# Fitting a nanobody around a phenylalanine on an HPt domain

One phenylalanine stood out on the helical surface of the target, an HPt domain-containing protein from Desulfobulbales. In the starting model, side chains from all three CDR loops of a nanobody, and from its framework, gathered around this single ring. All structures here were predicted, and every effect described came from a computed assessment of the interface, not from a measurement.

The target: MSARQLSDRIRLFLCEQFQLTPDQVAEMMPNFIATLSVHMENLERSLAADDPLVIGKAGHTIKGALLNLGLTDYAELAYAIEKMGKGGDRSADYKALVANLRRLITPLIG

The starting nanobody: QVQLQESGGGLVQAGGSLRLSCAASGSISNFNIAGWYRQAPGKQREFVAISFDDYTRYAGSVKGRFTISRDNAKNTVYLQMNSLEPEDTAVYYCNVLVELTLYWGQGTQVTVSA

The predicted pose of the binder on its target:
């Protein structure tokens, strides 16, 4: 999905939910992108811990940010990481799951 | 599901201050978008303030006078209202976005007398 398509999804969702104008959401968009970037980076850094619980907690955080932006399909990917990590699943390929989420949101966050 | 309860409204003289509280029945965090809205008699509900992570934004008419804040340990969102004017008279509503659902409180009345 392109950067514009992702931005339009966020805008439509937030305008509808918060009764905000498109201009108000546009002013907020850089902060949403910056926050999402930080959480994606933190999730990627969590892989170095080699600890499912640490990875799962980072997955929880980015899931919350994605849900707040109305990106439900991406939030489901983050939820899978959260659930496996918090459940202590050492058989999951967390590097592949995290890389897939990064790839899908990169058009928005860079 | 989340229930929101506003408190802290009341009658105050112009130039006074009030602090509104919005207590959530479930856990909220900085990553839950939270806001304050108000509705004066005969008018549409209007945006007052919104908070997301470290970002805050205010309606022009309240900027510099009102401050949105949170205490996540208490699952509570606040609106500090300073230098109140009669035009601030309204029912104030909080909202919080939790897992794709925007929850609203029932409102608290603020009345500012001249």
């Amino acid at each position: 999905m392109s950067a514009r398509q992702l931005s339009d999804r966020i805008r439509l969702f937030l305008c509808e939910q918060f009764q905000l104008t498109p201009d108000q959401v546009a002013e907020m968009m850089p902060n949403f992108i910056a926050t999402l970037s930080v959480h994606m980076e933190n999730l990627e850094r969590s892989l170095a811990a080699d600890d499912p619980l640490v990875i799962g907690k980072a997955g929880h955080t980015i899931k919350g940010a994605l849900l707040n932006l109305g990106l439900t399909d991406y939030a489901e990917l983050a939820y899978a990481i959260e659930k496996m990590g918090k459940g202590g699943d050492r058989s999951a390929d967390y590097k592949a799951l995290v890389a897939n989420l990064r790839r899908l949101i990169t058009p928005l966050i860079g | 599901q989340v229930q929101l309860q506003e408190s802290g409204g009341g009658l105050v003289q112009a130039g006074g201050s009030l602090r509104l509280s919005c207590a959530a029945s479930g856990s909220i965090s900085n990553f839950n978008i939270a806001g304050w809205y108000r509705q004066a008699p005969g008018k549409q509900r209007e945006f007052v303030a919104i908070s997301f992570d470290d970002y805050t934004r205010y309606a022009g008419s309240v900027k510099g006078r009102f401050t949105i804040s949170r205490d996540n340990a208490k699952n509570t969102v606040y609106l500090q209202m300073n230098s109140l004017e009669p035009e601030d008279t309204a029912v104030y509503y909080c909202n919080v976005l939790v897992e794709l659902t925007l929850y609203w409180g029932q409102g608290t009345q603020v009345t500012v007398s001249a």

Numbering runs sequentially along each chain and follows no antibody scheme. The central ring was the target's Phe18, and the nanobody's CDR1 backbone also hydrogen-bonded to the target's Asn68. Each mutant was made from, and compared with, the best design so far, called the parent sequence.

## The CDR3 leucines and Phe52 of CDR2

L102Q put an amide in place of a CDR3 leucine that lay against the target's Gln17 and Phe18. Predicted affinity decreased. The mutant had no reliable binding pose, so its contacts were unknown, but glutamine may have been a poorer cover for the nonpolar ring.

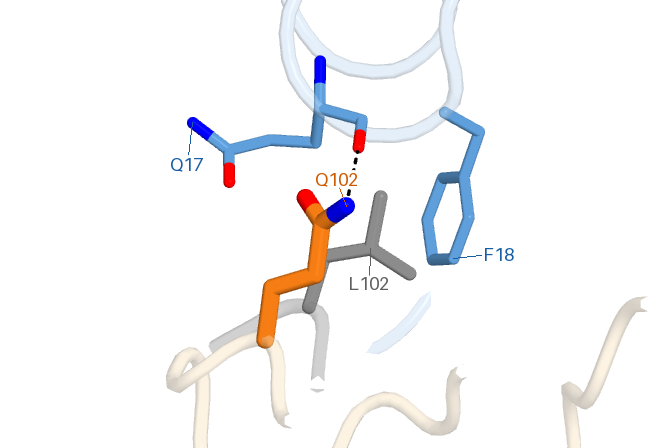
L102Q beside Gln17 and Phe18, with the old side chain in gray, the new one in orange and the target's residues in blue. Dashes in these pictures mark polar contacts in a single prediction; the text goes by what most predictions agree on, which may be fewer bonds.

L97F enlarged another CDR3 leucine, which touched the target's Phe13, Phe18 and Asn68. This mutant was predicted to bind worse and could not be placed with confidence. Aromatic rings often pair well, but there may have been too little room for another one here.

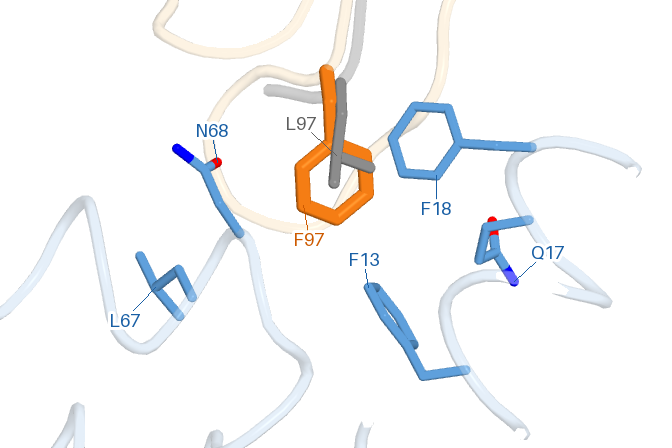
L97F among the target's Phe13, Phe18 and Asn68.

F52L+L102S shrank two side chains. In CDR2, Phe52 had rested on the target's Phe32, Thr35 and Asn68, while Leu102 had covered the target's Gln17 and Phe18. The calculation strongly disfavored the pair and left the pose uncertain. Loss of nonpolar surface was a plausible cause, though neither edit could be blamed separately.

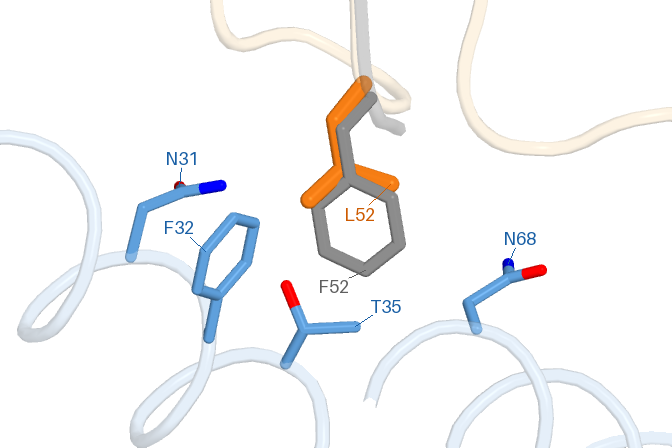
F52L with the target's Asn31, Phe32, Thr35 and Asn68.

## CDR3 near the target's Leu67 and Asn68

E99G removed the side chain of a CDR3 glutamate that only grazed the target's Leu67. Predicted affinity increased, and the mutant became the parent sequence. Gly99 made only marginal contact with the target's Leu67 and Asn68, while the nanobody's Ile50 and Leu102 drew away from the target's Met28 and Gln17, respectively. These contacts did not explain the gain. Perhaps glycine let the loop relax, or spared it a charge with no partner.

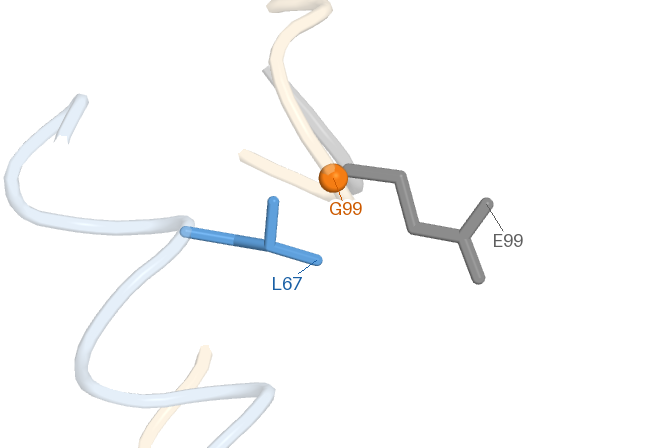
E99G next to the target's Leu67.

L97I swapped the leucine facing the target's Phe13, Phe18 and Asn68 for its isomer. The edit was predicted to destabilize the complex severely, and no dependable pose emerged. Isoleucine has the same volume as leucine but branches closer to the backbone, which suggested that shape mattered at this position.

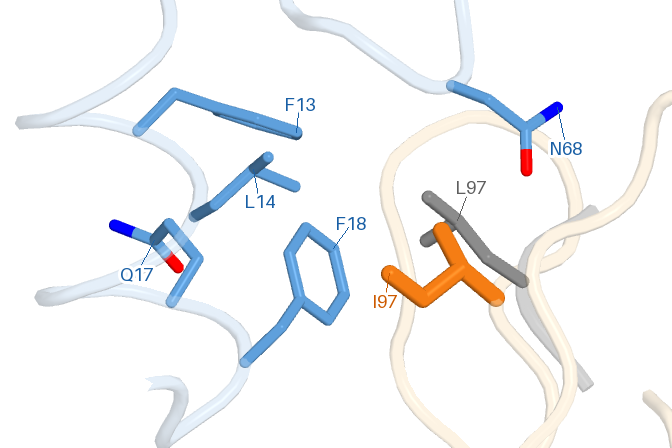
L97I with the target's Phe13, Gln17, Phe18 and Asn68.

## CDR2 and CDR3 along the nonpolar patch

I50T+N95T introduced two threonines near the target's Phe18, which Ile50 of CDR2 had pressed against and Asn95 of CDR3 had merely brushed. Predicted affinity fell sharply. With no trustworthy pose, one could only guess that the pair fitted less snugly around the ring.

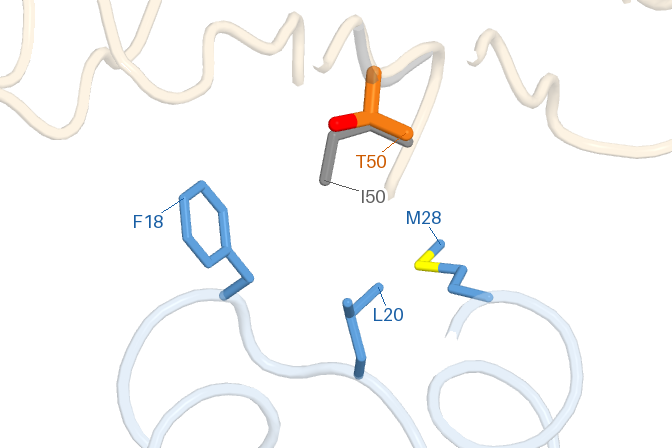
I50T, laid onto the earlier design's pose, with the target's Phe18, Leu20 and Met28.

F52E put a carboxylate in place of the CDR2 ring, which in this parent sequence contacted the target's Asn31 and Phe32. The mutant was predicted to bind far worse, and its placement was unresolved. A charged group is costly to strip of water, and it probably made a poor substitute for an aromatic neighbor of the target's Phe32.

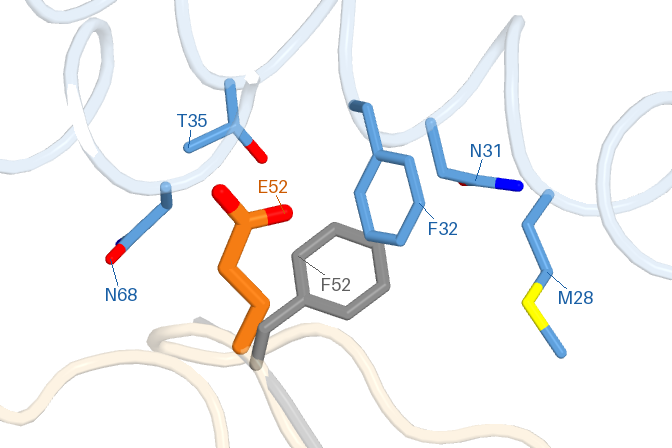
F52E near the target's Asn31, Phe32 and Thr35.

G99Y installed a large ring where glycine had just reached the target's Leu67 and Asn68. It was heavily disfavored by the calculation. No clear pose was available, but tyrosine may have crowded the loop or denied it a backbone shape open to glycine.

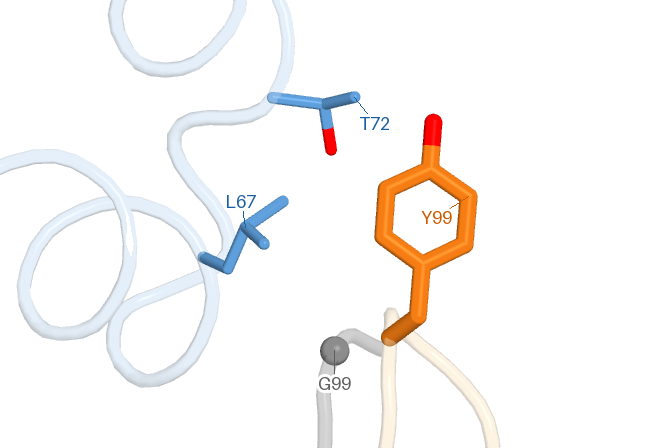
G99Y with the target's Leu67 and Thr72.

## CDR1 and the far end of CDR3

F31E replaced a CDR1 phenylalanine that lay on the target's Thr61 and Gly64 and made a backbone hydrogen bond to its Asn68. The edit was predicted to stabilize the complex, so it joined E99G in the parent sequence. Glu31 kept the same contacts. Elsewhere, the nanobody's Phe47 and Ile50 met the target's Met28, and its Leu100 gained a backbone hydrogen bond to the target's Gln17. The benefit may therefore have come from a small resettling of the whole nanobody.

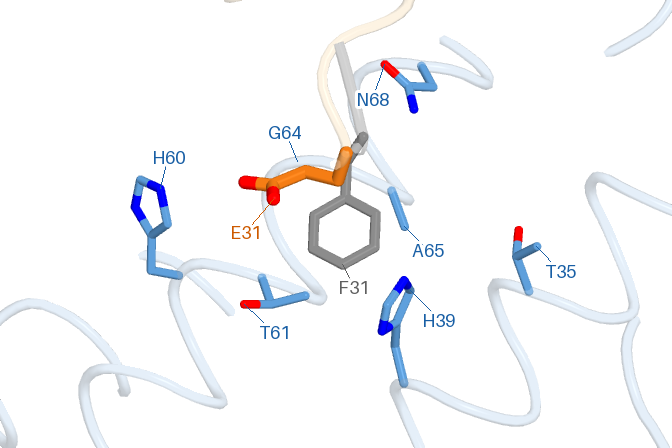
F31E with the target's His39, Thr61, Gly64 and Asn68.

G99P+L102V changed both the glycine at the edge of the target's Leu67 and the leucine over its Gln17 and Phe18. A large decrease in predicted affinity followed. Pro99 now sat against Leu67, Val102 kept both of leucine's partners, and the nanobody's Asn95 and Trp104 reached the target's Phe18 and Gln19, respectively. However, the Leu100 hydrogen bond disappeared, Glu31 left the target's Gly64, and Phe52 left its Asn31. A stiffer CDR3 may have gained local contact at the expense of the overall fit.

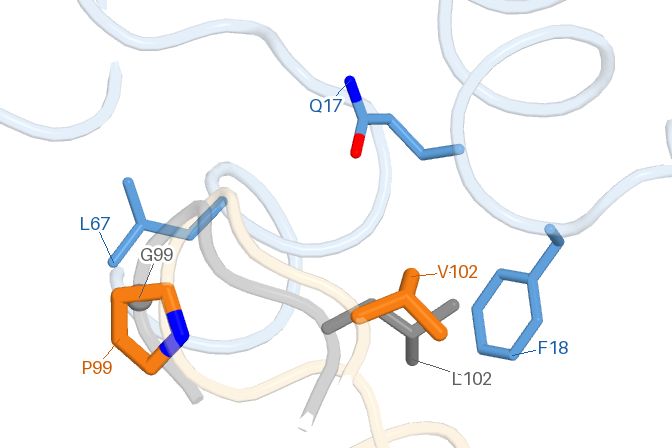
G99P+L102V with the target's Gln17, Phe18 and Leu67.

E31Y returned a ring to CDR1, where glutamate touched the target's Thr61 and Gly64 and bonded to its Asn68 through the backbone. The calculation disfavored it. Tyr31 kept that bond but lay against the target's Thr35 and His39 instead. Although Ile50 regained the target's Phe18, Phe47 lost the target's Met28 and the Leu100 hydrogen bond broke. That bond was missing with either aromatic residue at position 31, hinting that a ring here shifted how the nanobody sat.

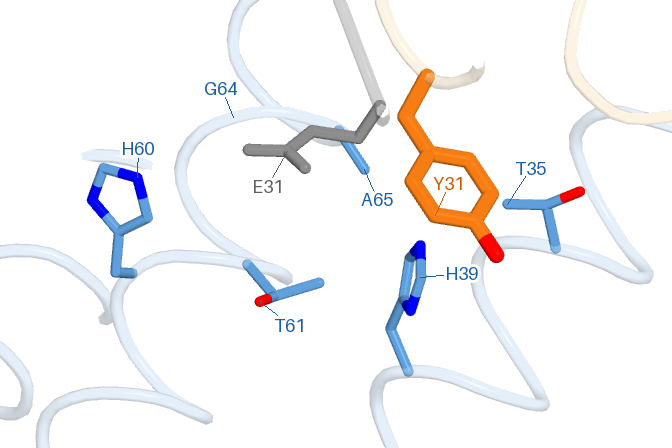
E31Y among the target's Thr35, His39, Thr61 and Gly64.

## The side chains surrounding the target's Phe18 and Phe32

L102Y exchanged the leucine on the target's Gln17 and Phe18 for tyrosine. Predicted affinity dropped steeply, and the model settled on no convincing pose. Taken with L102Q, this suggested that the site suited a nonpolar side chain of moderate size.

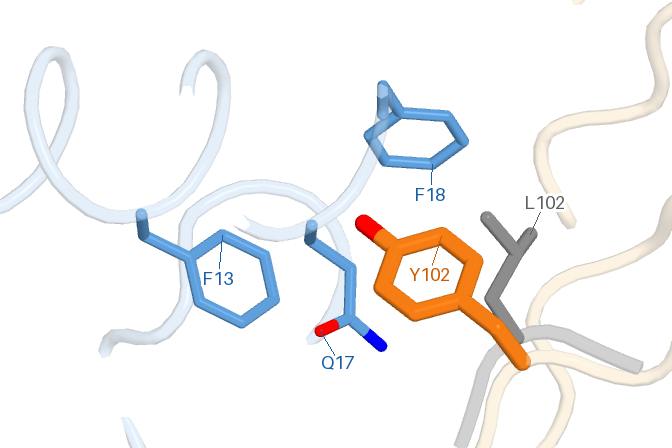
L102Y, superimposed on the earlier design's pose, beside the target's Gln17 and Phe18.

L97V+L102H altered two leucines on the target's Phe18, the first also touching its Phe13 and Asn68 and the second its Gln17. The mutant was predicted to bind much worse. Val97 reached only Phe18, while His102 kept leucine's contacts and added a hydrogen bond to the backbone of Gln17. The Leu100 hydrogen bond was lost, as was the contact between Phe52 and the target's Asn31. One new polar bond apparently could not repay those losses.

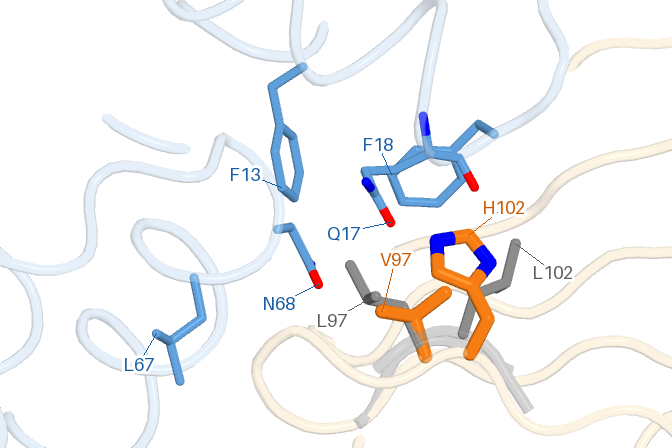
L97V+L102H with the target's Phe13, Gln17, Phe18 and Asn68.

I33P+L97F replaced Ile33 of CDR1, which contacted the target's Phe18, Phe32 and Asn68, along with Leu97, which met the target's Phe13, Phe18 and Asn68. The pair was predicted to destabilize the complex greatly, and its contacts could not be assigned. L97F had already been disfavored alone in an earlier parent sequence, and proline may also have distorted the CDR1 backbone.

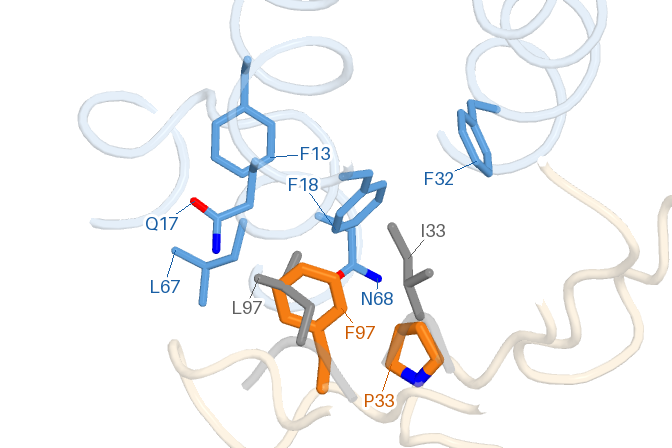
I33P+L97F with the target's Phe13, Phe18, Phe32 and Asn68.

F52A+L97W removed the ring lying on the target's Asn31, Phe32 and Thr35, and put tryptophan where leucine met its Phe13, Phe18 and Asn68. The calculation disfavored this mutant by a wide margin and gave no credible pose. The edits may have left a gap under CDR2 while overfilling the space under CDR3.

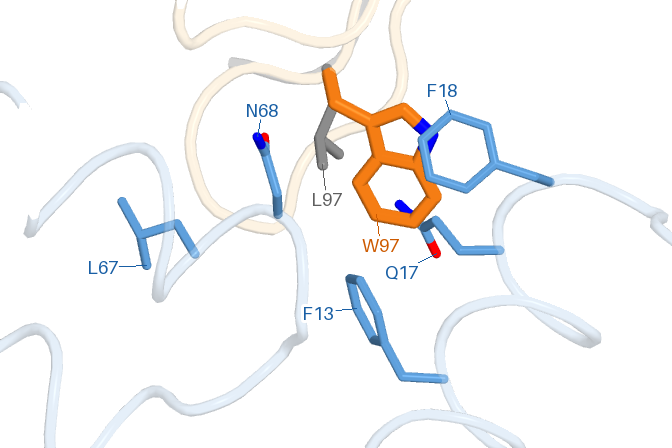
L97W, overlaid on the earlier design's pose, with the target's Phe13, Phe18 and Asn68.

## Position 57 of CDR2 and position 97 of CDR3

R57Q neutralized a CDR2 arginine that lay along the target's Glu27 and Met28 and formed a salt bridge with the glutamate. Predicted affinity was essentially unchanged, and the parent sequence kept its arginine. Gln57 touched both residues and hydrogen-bonded to Glu27, so a neutral partner seemed able to stand in for the charge.

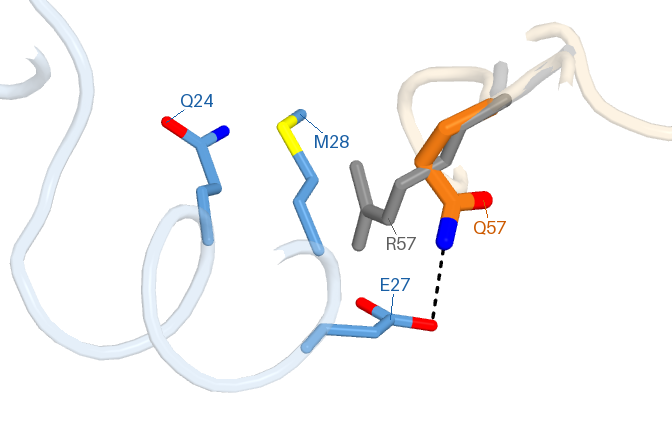
R57Q with the target's Gln24, Glu27 and Met28.

L97I came up again, now alongside Glu31, with the leucine still against the target's Phe13, Phe18 and Asn68. Once more the mutant was predicted to bind far worse and lacked a reliable pose. The repeat strengthened the inference that branching next to the backbone fitted poorly here.

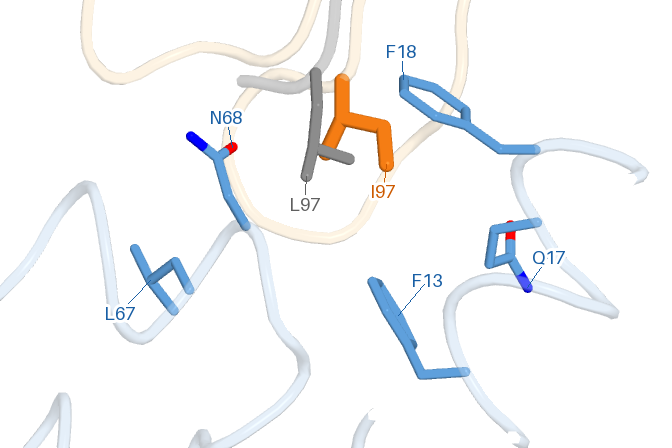
L97I beside the target's Phe13, Phe18, Leu67 and Asn68.

R57Y+L97Q replaced both the arginine on the target's Glu27 and Met28 and the leucine on its Phe13, Phe18 and Asn68. Predicted affinity increased greatly, and both edits entered the parent sequence. Tyr57 kept the arginine's neighbors, hydrogen-bonded to Glu27 and extended to the target's Gln24. Gln97 gave up Phe13 and Asn68 but stayed on Phe18, and it both touched and hydrogen-bonded to the target's Gln17. The nanobody's Phe47 lost contact with the target's Met28.

Tyrosine may have offered a broader surface, while glutamine, slim near the backbone like leucine, may have fitted beside the ring and found a polar partner. Neither edit was tried alone, so the gain belonged to the pair.

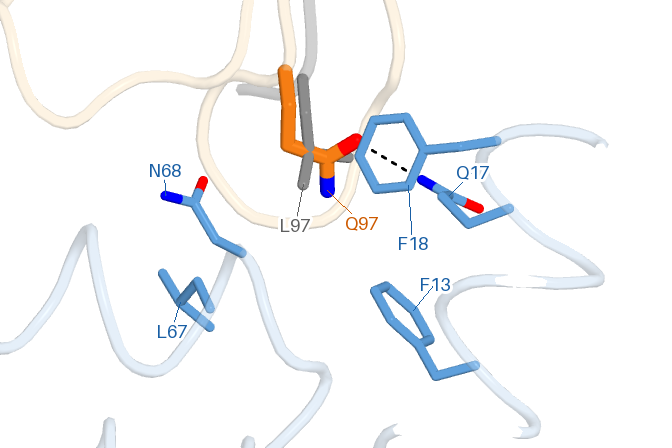
L97Q with the target's Phe13, Gln17, Phe18 and Asn68.

## The whole interface

The best design carried F31E+R57Y+L97Q+E99G. It was predicted to bind far better than the starting nanobody, and its interface was modelled with confidence.

Its sequence: QVQLQESGGGLVQAGGSLRLSCAASGSISNENIAGWYRQAPGKQREFVAISFDDYTYYAGSVKGRFTISRDNAKNTVYLQMNSLEPEDTAVYYCNVQVGLTLYWGQGTQVTVSA

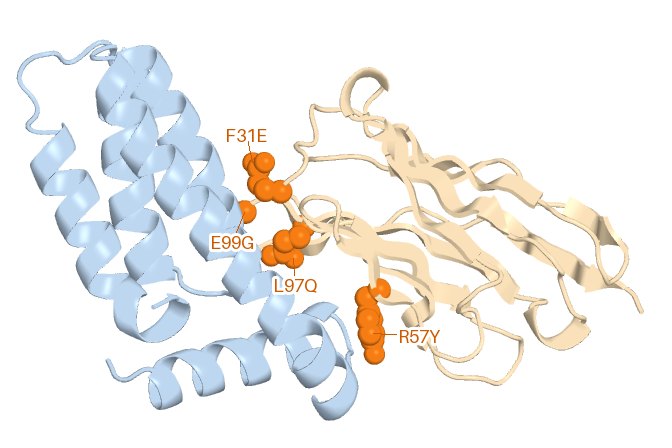
The whole final complex, with the target in pale blue, the nanobody in pale orange and the side chains that differ from the start as orange spheres.

The predictions favored a binder that closely surrounded the target's Phe18, here with Ile33, Tyr37, Gln97 and Leu102. Hydrogen bonds bordered that core, running from Tyr37 to the backbone of Phe18, from Gln97 and Leu100 to the target's Gln17, and from Glu31 to the target's Asn68. In CDR2, the favored design laid the rings of Phe52, Tyr55 and Tyr57 along the target's helical surface from Gln24 to Thr35, and position 57 could pair with the target's Glu27 without a positive charge.

The calculation also preferred glutamate to a ring at binder position 31, glycine at 99 and leucine at 102. Position 97 accepted leucine, or glutamine in the company of Tyr57. The predictions argued against aromatic or beta-branched side chains at 97, a bulky residue at 99, and giving up the ring at 52.